The target is a POTRA domain-containing protein from Tenacibaculum sp. SG-28, possibly just one domain of it.

Target sequence: MRLFKNIGITTLLFLISSLLSAQEYNLKLSAKDNLDRQVLKSITHKNKFKTETALLLEFEKIEAILKRKGYFNYQYTTTKNRNTFTYKFTLQKKQT

Starting minibinder, 63 residues: PSKLERLKALVKTVNEILKGMPGVEMRVEVAEEGNAVKIVIKPSPETRELQRIIFALADAVLA

Computed backbone of the complex, before any changes:
């Protein structure tokens, strides 16, 4: 099996890739409606991440906070441009 | 075909697949800049993983 013979080469390639690909992931939240923007601004969150997985976990926390605030029927659009994820929300009516 | 034409073809195919998935409220568009996809979502447990797959396909087409 060639993979066992090439473990050292594979490890070196991972190190080189890390040095060449110093990437940062960015999370952006927005909304068209002014009241929705105010609700989103009230949520403290991280904006910069080392991995896509960390960004998506933070987004899950943001969604959980919205649900705790009573927003259970929201929608959003999302785009990914390079490592920037943008979410544009429509929060709908708050449920009490 | 151009990257934009391939992206438009991807979006058409993905939307046909999504239509065949009951309980999934998602659709995909080519973003106005023509170099990305925009995904419109009403959240459900399935939509999180589908977002990842759609973005990965778009990245592959645009590579």
């Amino acid at each position: 099996m060639r993979l066992f013979k090439n473990i050292g080469i594979t490890t070196l390639l991972f190190l080189i890739s890390s040095l060449l690909s110093a990437q940062e992931y960015n999370l952006k939240l927005s909304a068209k409606d002014n009241l929705d923007r105010q609700v989103l601004k009230s949520i403290t969150h991280k904006n910069k991440f080392k991995t896509e997985t960390a960004l998506l976990l933070e987004f899950e926390k943001i969604e959980a906070i919205l649900k705790r605030k009573g927003y259970f029927n929201y929608q959003y659009t999302t785009t990914k441009n390079r490592n920037t994820f943008t979410y544009k929300f429509t929060l709908q009516k708050k449920q009490t | 075909p151009s990257k934009l034409e391939r992206l438009k073809a991807l979006v058409k195919t993905v939307n046909e697949i999504l239509k065949g998935m009951p309980g999934v409220e998602m659709r995909v568009e080519v973003a106005e800049e023509g170099n990305a996809v925009k995904i419109v979502i009403k959240p459900s447990p399935e939509t999180r993983e589908l977002q990842r797959i759609i973005f990965a396909l778009a990245d592959a087409v645009l590579a």

The site combines a target strand, running from Gln75 past Lys80, with nearby Tyr74 and Phe85 and a helix bearing Leu56, Glu60 and Glu63. The binder's second strand pairs with the target strand through backbone hydrogen bonds, while its second helix lies across the neighboring side chains. All structures and outcomes here are computed, not measured. Each variant makes swaps in the binder and is compared with the incumbent, the best design so far.

## Variant 1

Binder Arg48 forms salt bridges with target Glu60 and Glu63, and binder Gln51 hydrogen-bonds to target Tyr76. What follows from swapping arginine 48 to phenylalanine and glutamine 51 to valine?

Result: The modelled interface deteriorates. Phe48 rests against target Leu56 and Glu60, while Val51 only grazes target Thr78. The new nonpolar contact probably fails to repay the lost polar bonds.

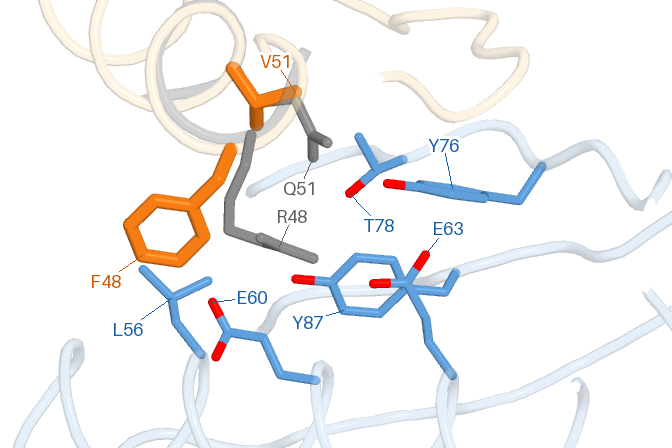
Arginine 48 to phenylalanine and glutamine 51 to valine, with old side chains gray, new ones orange, and target residues including Glu60, Glu63 and Tyr76 blue. In every panel, a dashed line is a polar contact in that particular model; some don't hold up in repeat predictions, and the text doesn't count them.

## Variant 2

Binder Val37 brushes target Thr78 through Lys80, and binder Ile41 packs and pairs backbones with target Tyr76. How do valine 37 to lysine and isoleucine 41 to aspartate fare?

Result: The variant ranks far lower, with no reliable placement on the target. Strand pairing may be disturbed in this combination, but neither swap can be blamed alone.

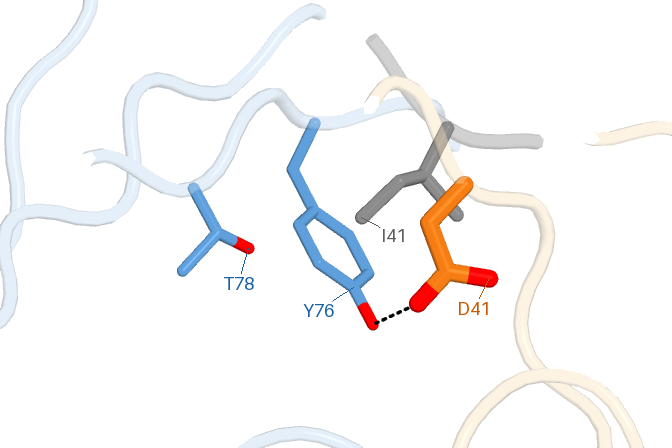
Isoleucine 41 to aspartate, with target Tyr76 and Thr78.

## Variant 3

Leu4 and Thr13, in the binder's first helix, make no lasting target contact. What happens with leucine 4 to lysine and threonine 13 to glutamate?

Result: The calculation strongly disfavors the pair and yields no dependable complex. Target contacts do not explain this; the new charges might unsettle the binder's own fold.

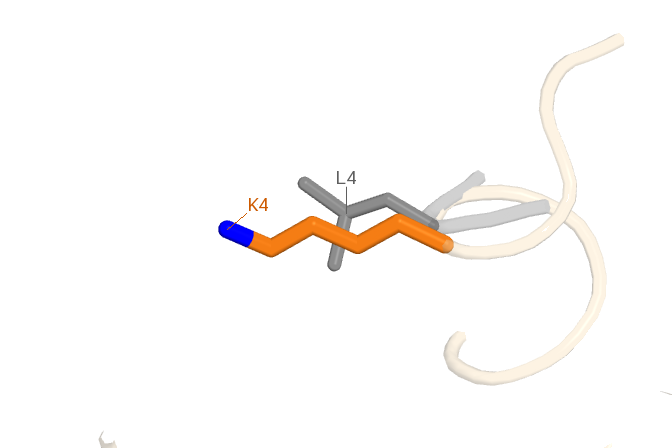
Leucine 4 to lysine, with no target residue near enough to draw.

## Variant 4

Lys38 on the binder's second strand lies against target Thr77 and Thr79, and Lys42 in the following loop meets target Gln75. What comes of lysine 38 to phenylalanine and lysine 42 to glutamine?

Result: This design falls far behind in the prediction, and its position is uncertain. Two positive charges are gone, but there are no trustworthy contacts to show whether that is the cause.

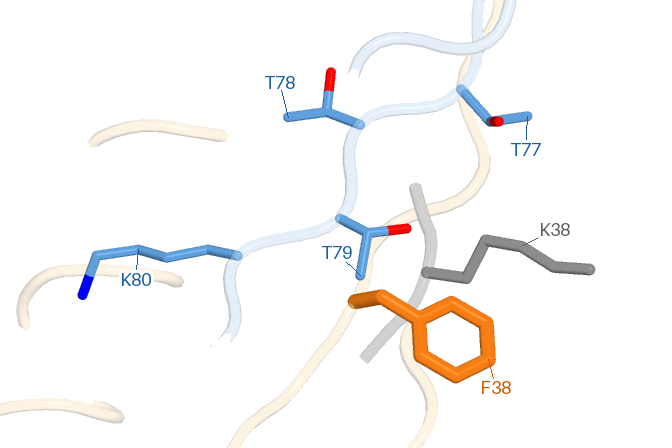
Lysine 38 to phenylalanine, beside target Thr77 through Lys80.

## Variant 5

Binder Ile39 pairs backbones with target Thr78, and the binder's loop residue Pro43 nestles against target Tyr74 and Tyr76. Where do isoleucine 39 to leucine and proline 43 to isoleucine rank?

Result: They rank far lower, without a convincing docked arrangement. Leucine suits strands less than isoleucine does, and proline restrains loops, so the pairing segment may lose its shape.

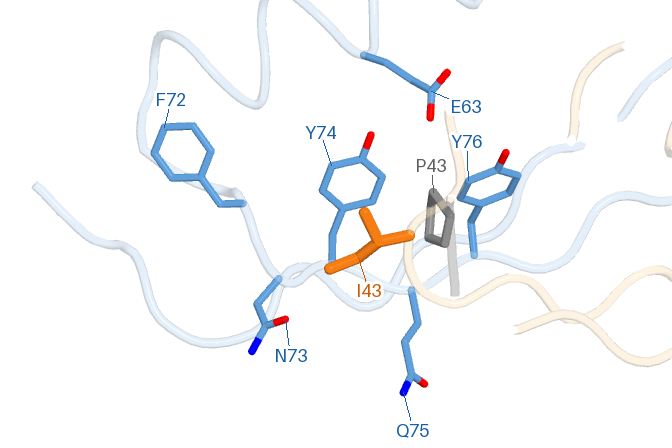
Proline 43 to isoleucine, near target Tyr74, Gln75 and Tyr76.

## Variant 6

Binder Pro43 and Gln51 both touch target Tyr76, from the loop and second helix respectively. What is the effect of proline 43 to glutamate and glutamine 51 to serine?

Result: The modelled interface deteriorates sharply, and the binder shifts. Glu43 hydrogen-bonds to target Tyr76 and Thr78, Ser51 has no steady partner, and binder Ile41 replaces Ile39 in pairing with Thr78. The new bonds apparently do not make up for the arrangement they displace.

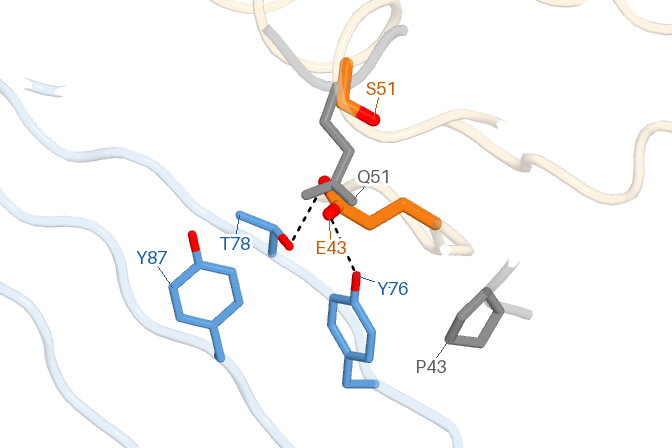
Proline 43 to glutamate and glutamine 51 to serine, with target Tyr76, Thr78 and Tyr87.

## Variant 7

Binder Lys42 touches target Gln75, while Phe55 in the binder's second helix sits against target Thr78, Thr79, Lys80 and Phe85. How does the calculation treat lysine 42 to alanine and phenylalanine 55 to tyrosine?

Result: They are heavily disfavored, and no credible binding geometry emerges. An added hydroxyl may suit this patch poorly, though the shortened loop side chain could also matter.

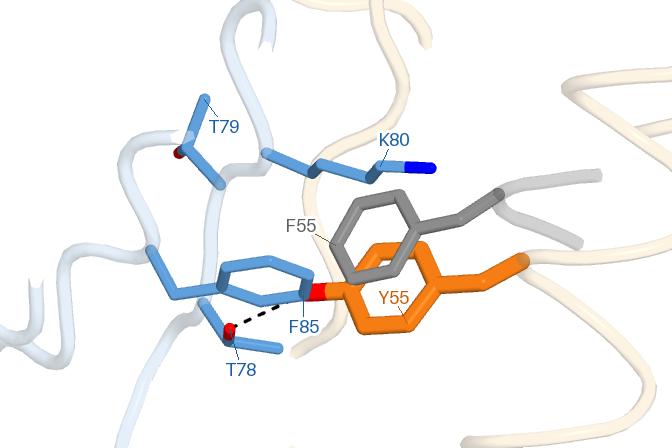
Phenylalanine 55 to tyrosine, among target Thr78, Thr79, Lys80 and Phe85.

## Variant 8

The binder's loop residues Ile41 and Pro43 both lean on target Tyr76, and the proline also on target Tyr74. What do isoleucine 41 to alanine and proline 43 to glycine bring?

Result: The variant comes out behind in the prediction. Ala41 keeps the backbone bond to Tyr76 and Gly43 adds one to Tyr74, but neither packs against the tyrosines. Binder Phe55 also loses target Phe85, so reduced packing is a plausible cost.

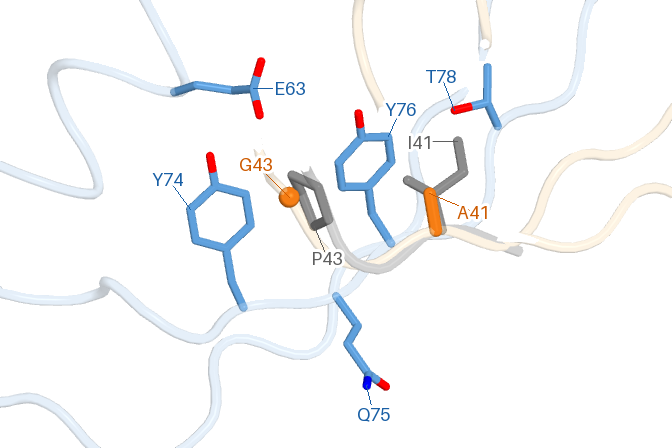
Isoleucine 41 to alanine and proline 43 to glycine, near target Tyr74 and Tyr76.

## Variant 9

In the binder's second helix, Arg52 contacts target Leu56, and Phe55 spans target Thr78 through Lys80 and Phe85. What happens with arginine 52 to threonine and phenylalanine 55 to leucine?

Result: The design ranks lower. Thr52 scarcely reaches Leu56, and Leu55 retains only target Lys80 and Phe85. Although binder Gln51 gains a hydrogen bond to target Thr78, the smaller side chains seem to underfill the interface.

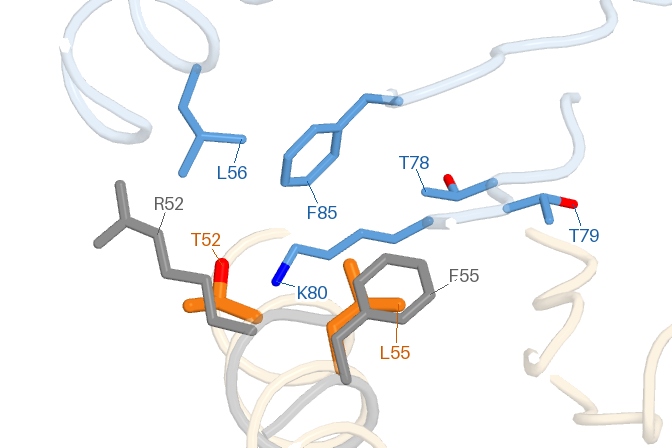
Arginine 52 to threonine and phenylalanine 55 to leucine, with target Leu56, Lys80 and Phe85.

## Variant 10

Binder Arg48 and Arg52 face the target helix, the first at Glu60 and Glu63, the second at Leu56. How do arginine 48 to alanine and arginine 52 to tryptophan compare with the incumbent?

Result: They come out far behind in the prediction, with no settled placement. Alanine cannot form the salt bridges, and tryptophan may be too bulky; either could contribute.

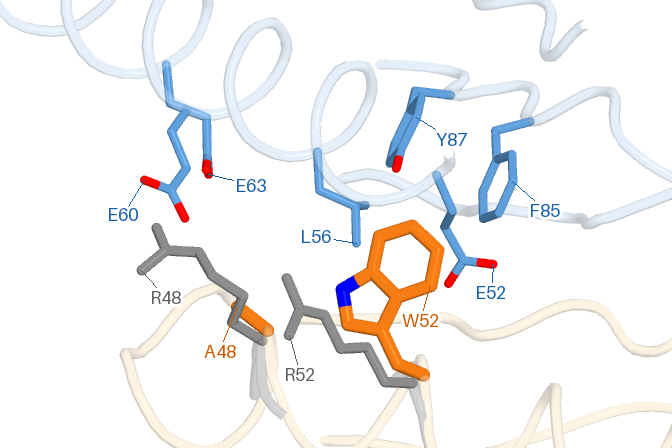
Arginine 48 to alanine and arginine 52 to tryptophan, overlaid on the incumbent's pose beside target Leu56, Glu60 and Glu63.

## Variant 11

Binder Lys38 contacts target Thr77 and Thr79, and binder Arg52 contacts target Leu56. What follows from lysine 38 to arginine and arginine 52 to leucine?

Result: The variant ranks much lower. Arg38 keeps both threonine contacts, and Leu52 reaches target Glu52, Leu56 and Phe85. Binder Gln51, however, leaves target Tyr76 to bond with target Tyr87. That may be costly, though the contacts do not clearly explain so large a drop.

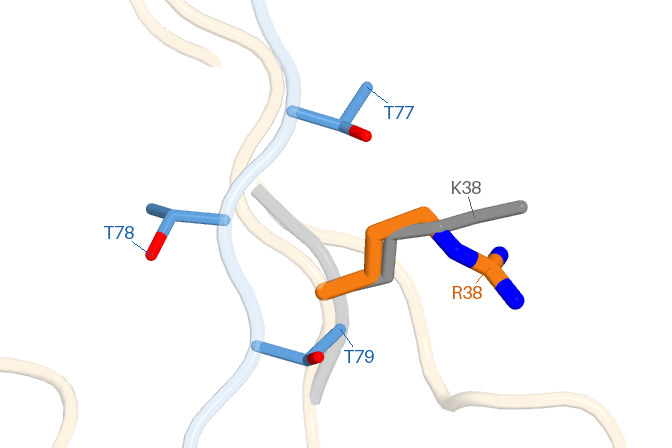
Lysine 38 to arginine, with target Thr77, Thr78 and Thr79.

## Variant 12

Target Lys80 meets both the ring of binder Phe55 and, through a salt bridge, binder Asp59 a helical turn away. What is the effect of phenylalanine 55 to tryptophan and aspartate 59 to asparagine?

Result: The pair is strongly disfavored by the calculation, which cannot place the binder reliably. Crowding by the larger ring and loss of the charge pair are both possible causes.

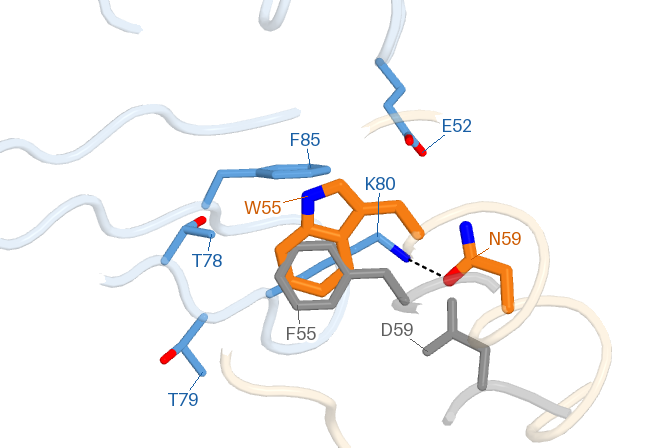
Phenylalanine 55 to tryptophan and aspartate 59 to asparagine, near target Lys80 and Phe85.

## Variant 13

Binder Lys42 lies against target Gln75, and binder Asp59 pairs its charge with target Lys80. Where do lysine 42 to leucine and aspartate 59 to glutamine leave the design?

Result: It ranks far below the incumbent, and the complex is uncertain. Neutral glutamine cannot keep the salt bridge, a likely cost that cannot be separated from the loop swap.

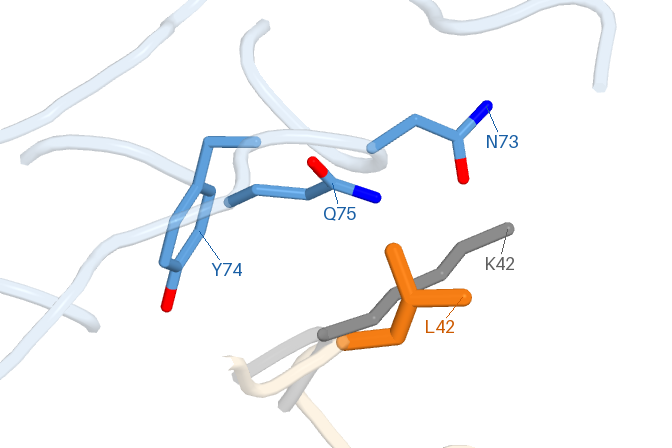
Lysine 42 to leucine, beside target Asn73, Tyr74 and Gln75.

## Variant 14

Binder Lys38 touches target Thr77 and Thr79, while binder Pro43 touches target Tyr74 and Tyr76. How do lysine 38 to leucine and proline 43 to alanine fare?

Result: The prediction puts them far behind and offers no trustworthy pose. Every variant replacing Pro43 has lost, suggesting that its rigid ring matters, although each carries a second swap.

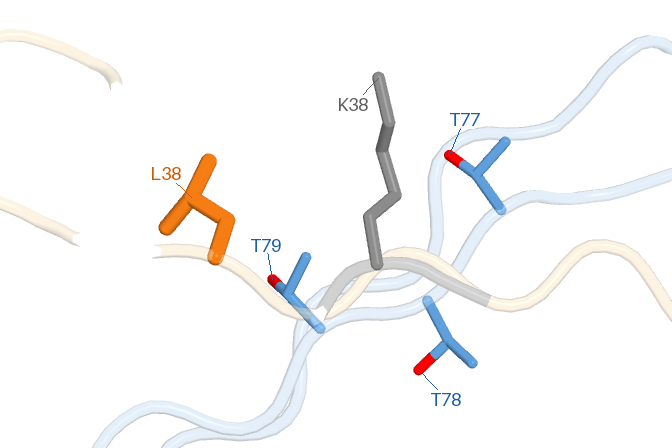
Lysine 38 to leucine, overlaid on the incumbent's pose beside target Thr77 through Thr79.

## Variant 15

Binder Lys38 lies over target Thr77 and Thr79, and binder Ile41 pairs backbones with target Tyr76. What comes of lysine 38 to isoleucine and isoleucine 41 to aspartate?

Result: The modelled interface improves, and both swaps enter the new incumbent. The strand pairing slips by one residue: binder Ile38 takes over the backbone bond to target Thr78 from Ile39, and binder Val40 takes over the one to target Tyr76. Asp41 makes a backbone hydrogen bond to target Gln75, while binder Val37 and Ile39 settle against target Thr79 and Thr77 respectively.

Strand side chains point to alternate faces, so a hydrophobic residue at 38 and a polar one at 41 may together favor the new alignment. Asp41 also appears in the losing variant 2, so its company evidently matters.

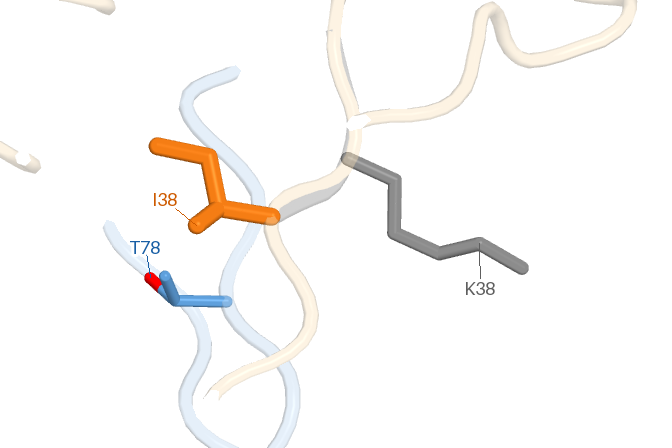
Lysine 38 to isoleucine, with the binders overlaid beside target Thr78.

## Variant 16

Binder Phe55 still covers target Thr78 through Lys80 and Phe85, and binder Asp59 still bridges to that lysine. What happens with phenylalanine 55 to tyrosine and aspartate 59 to serine?

Result: The modelled interface deteriorates greatly. Tyr55 keeps the packing and adds hydrogen bonds to target Thr78 and Thr79, while Ser59 hydrogen-bonds to target Lys80. These bonds may not offset losing a salt bridge and stripping water from a hydroxyl.

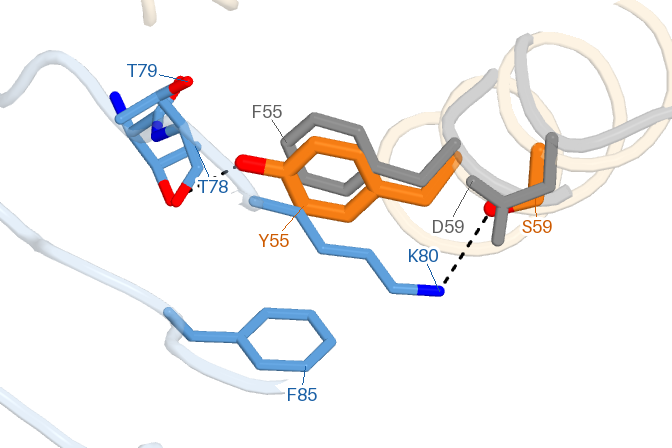
Phenylalanine 55 to tyrosine and aspartate 59 to serine, with target Thr78, Thr79, Lys80 and Phe85.

## Variant 17

On the binder's second strand, Ala36 skims target Thr78 through Lys80, and Val40 packs and pairs backbones with target Tyr76. Where do alanine 36 to serine and valine 40 to phenylalanine rank?

Result: They rank far lower, leaving the binder's position in doubt. A large ring may not fit where compact valine meets Tyr76, though serine could share responsibility.

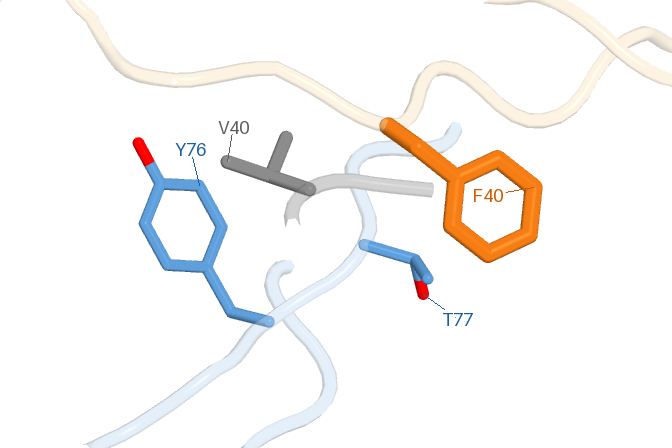
Valine 40 to phenylalanine, beside target Tyr76 and Thr77.

## Variant 18

Val14 in the binder's first helix has no steady target contact, and binder Val37 rests on target Thr79. How does the calculation treat valine 14 to isoleucine and valine 37 to lysine?

Result: It favors them, and both carry forward into the incumbent. Ile14 still lacks a steady target partner, Lys37 reaches target Thr77 as well as Thr79, and binder Gln51 loses its packing against target Thr78.

Lys37 now has the contacts that Lys38 had at the start. The shifted strand may explain why it is accommodated here, unlike in variant 2, but Ile14 could also help through the binder's internal packing.

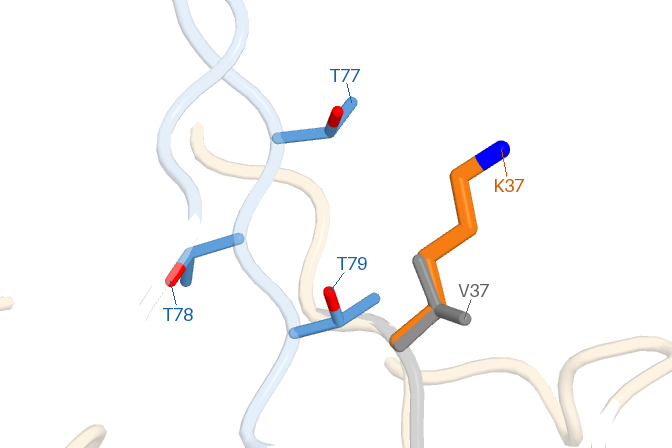
Valine 37 to lysine, with target Thr77, Thr78 and Thr79.

## Variant 19

Binder Ala36 makes only glancing contact with target Thr78 through Lys80, while binder Val40 pairs with target Tyr76. What follows from alanine 36 to glycine and valine 40 to methionine?

Result: The variant trails far behind in the prediction, with no reliable complex. Adding flexible glycine and removing strand-favoring valine may loosen the pairing strand.

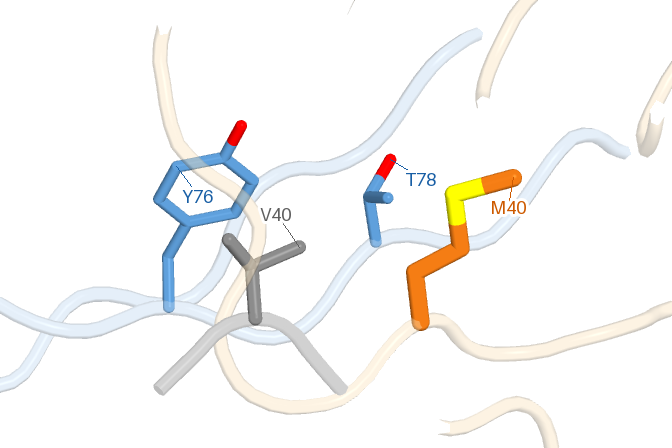
Valine 40 to methionine, overlaid on the incumbent's pose beside target Tyr76 and Thr78.

## What the target wants

The best design is variant 18, which ranks far higher than the start and has a confidently predicted interface. It carries valine 14 to isoleucine, valine 37 to lysine, lysine 38 to isoleucine and isoleucine 41 to aspartate.

Final sequence: PSKLERLKALVKTINEILKGMPGVEMRVEVAEEGNAKIIVDKPSPETRELQRIIFALADAVLA

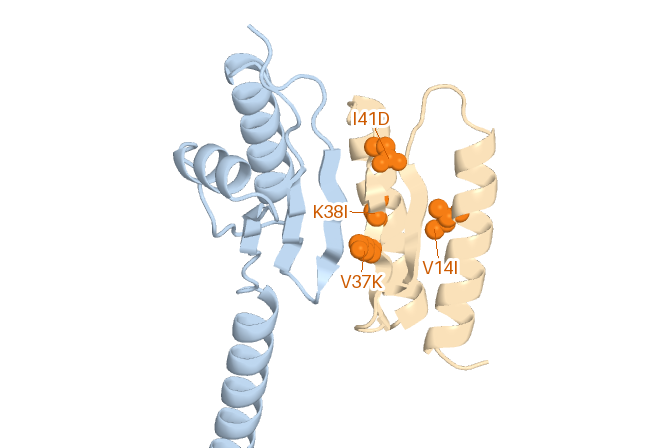
The final complex, with the target pale blue, the binder pale orange and side chains that differ from the start as orange spheres.

The predictions favor a binder strand whose branched hydrophobic residues, Ile38 and Val40, pack and pair backbones with target Thr78 and Tyr76. On the other face, binder Lys37 and Ile39 cover target Thr77, with the lysine also reaching target Thr79. Polar residues flank this stretch: binder Asn35 bonds to the backbone of target Lys80, and binder Asp41 to target Gln75. In the binder's loop, rigid Pro43 is favored against target Tyr74 and Tyr76.

Along the binder's second helix, the calculation prefers complementary charges at both ends, with Arg48 facing target Glu60 and Glu63 and Asp59 facing target Lys80. Between them it favors Gln51 bonding to target Tyr76, long Arg52 against target Leu56, and the plain aromatic ring of Phe55 between the target's strand and its Phe85.

Variants that remove those charges, replace binder Pro43 or Phe55, or enlarge binder Val40 are disfavored, sometimes despite new hydrogen bonds, as is the one adding charges at binder positions 4 and 13. Because every swap comes paired with another, these are predicted preferences for combinations, and a strand residue is best judged by the alignment in which it sits.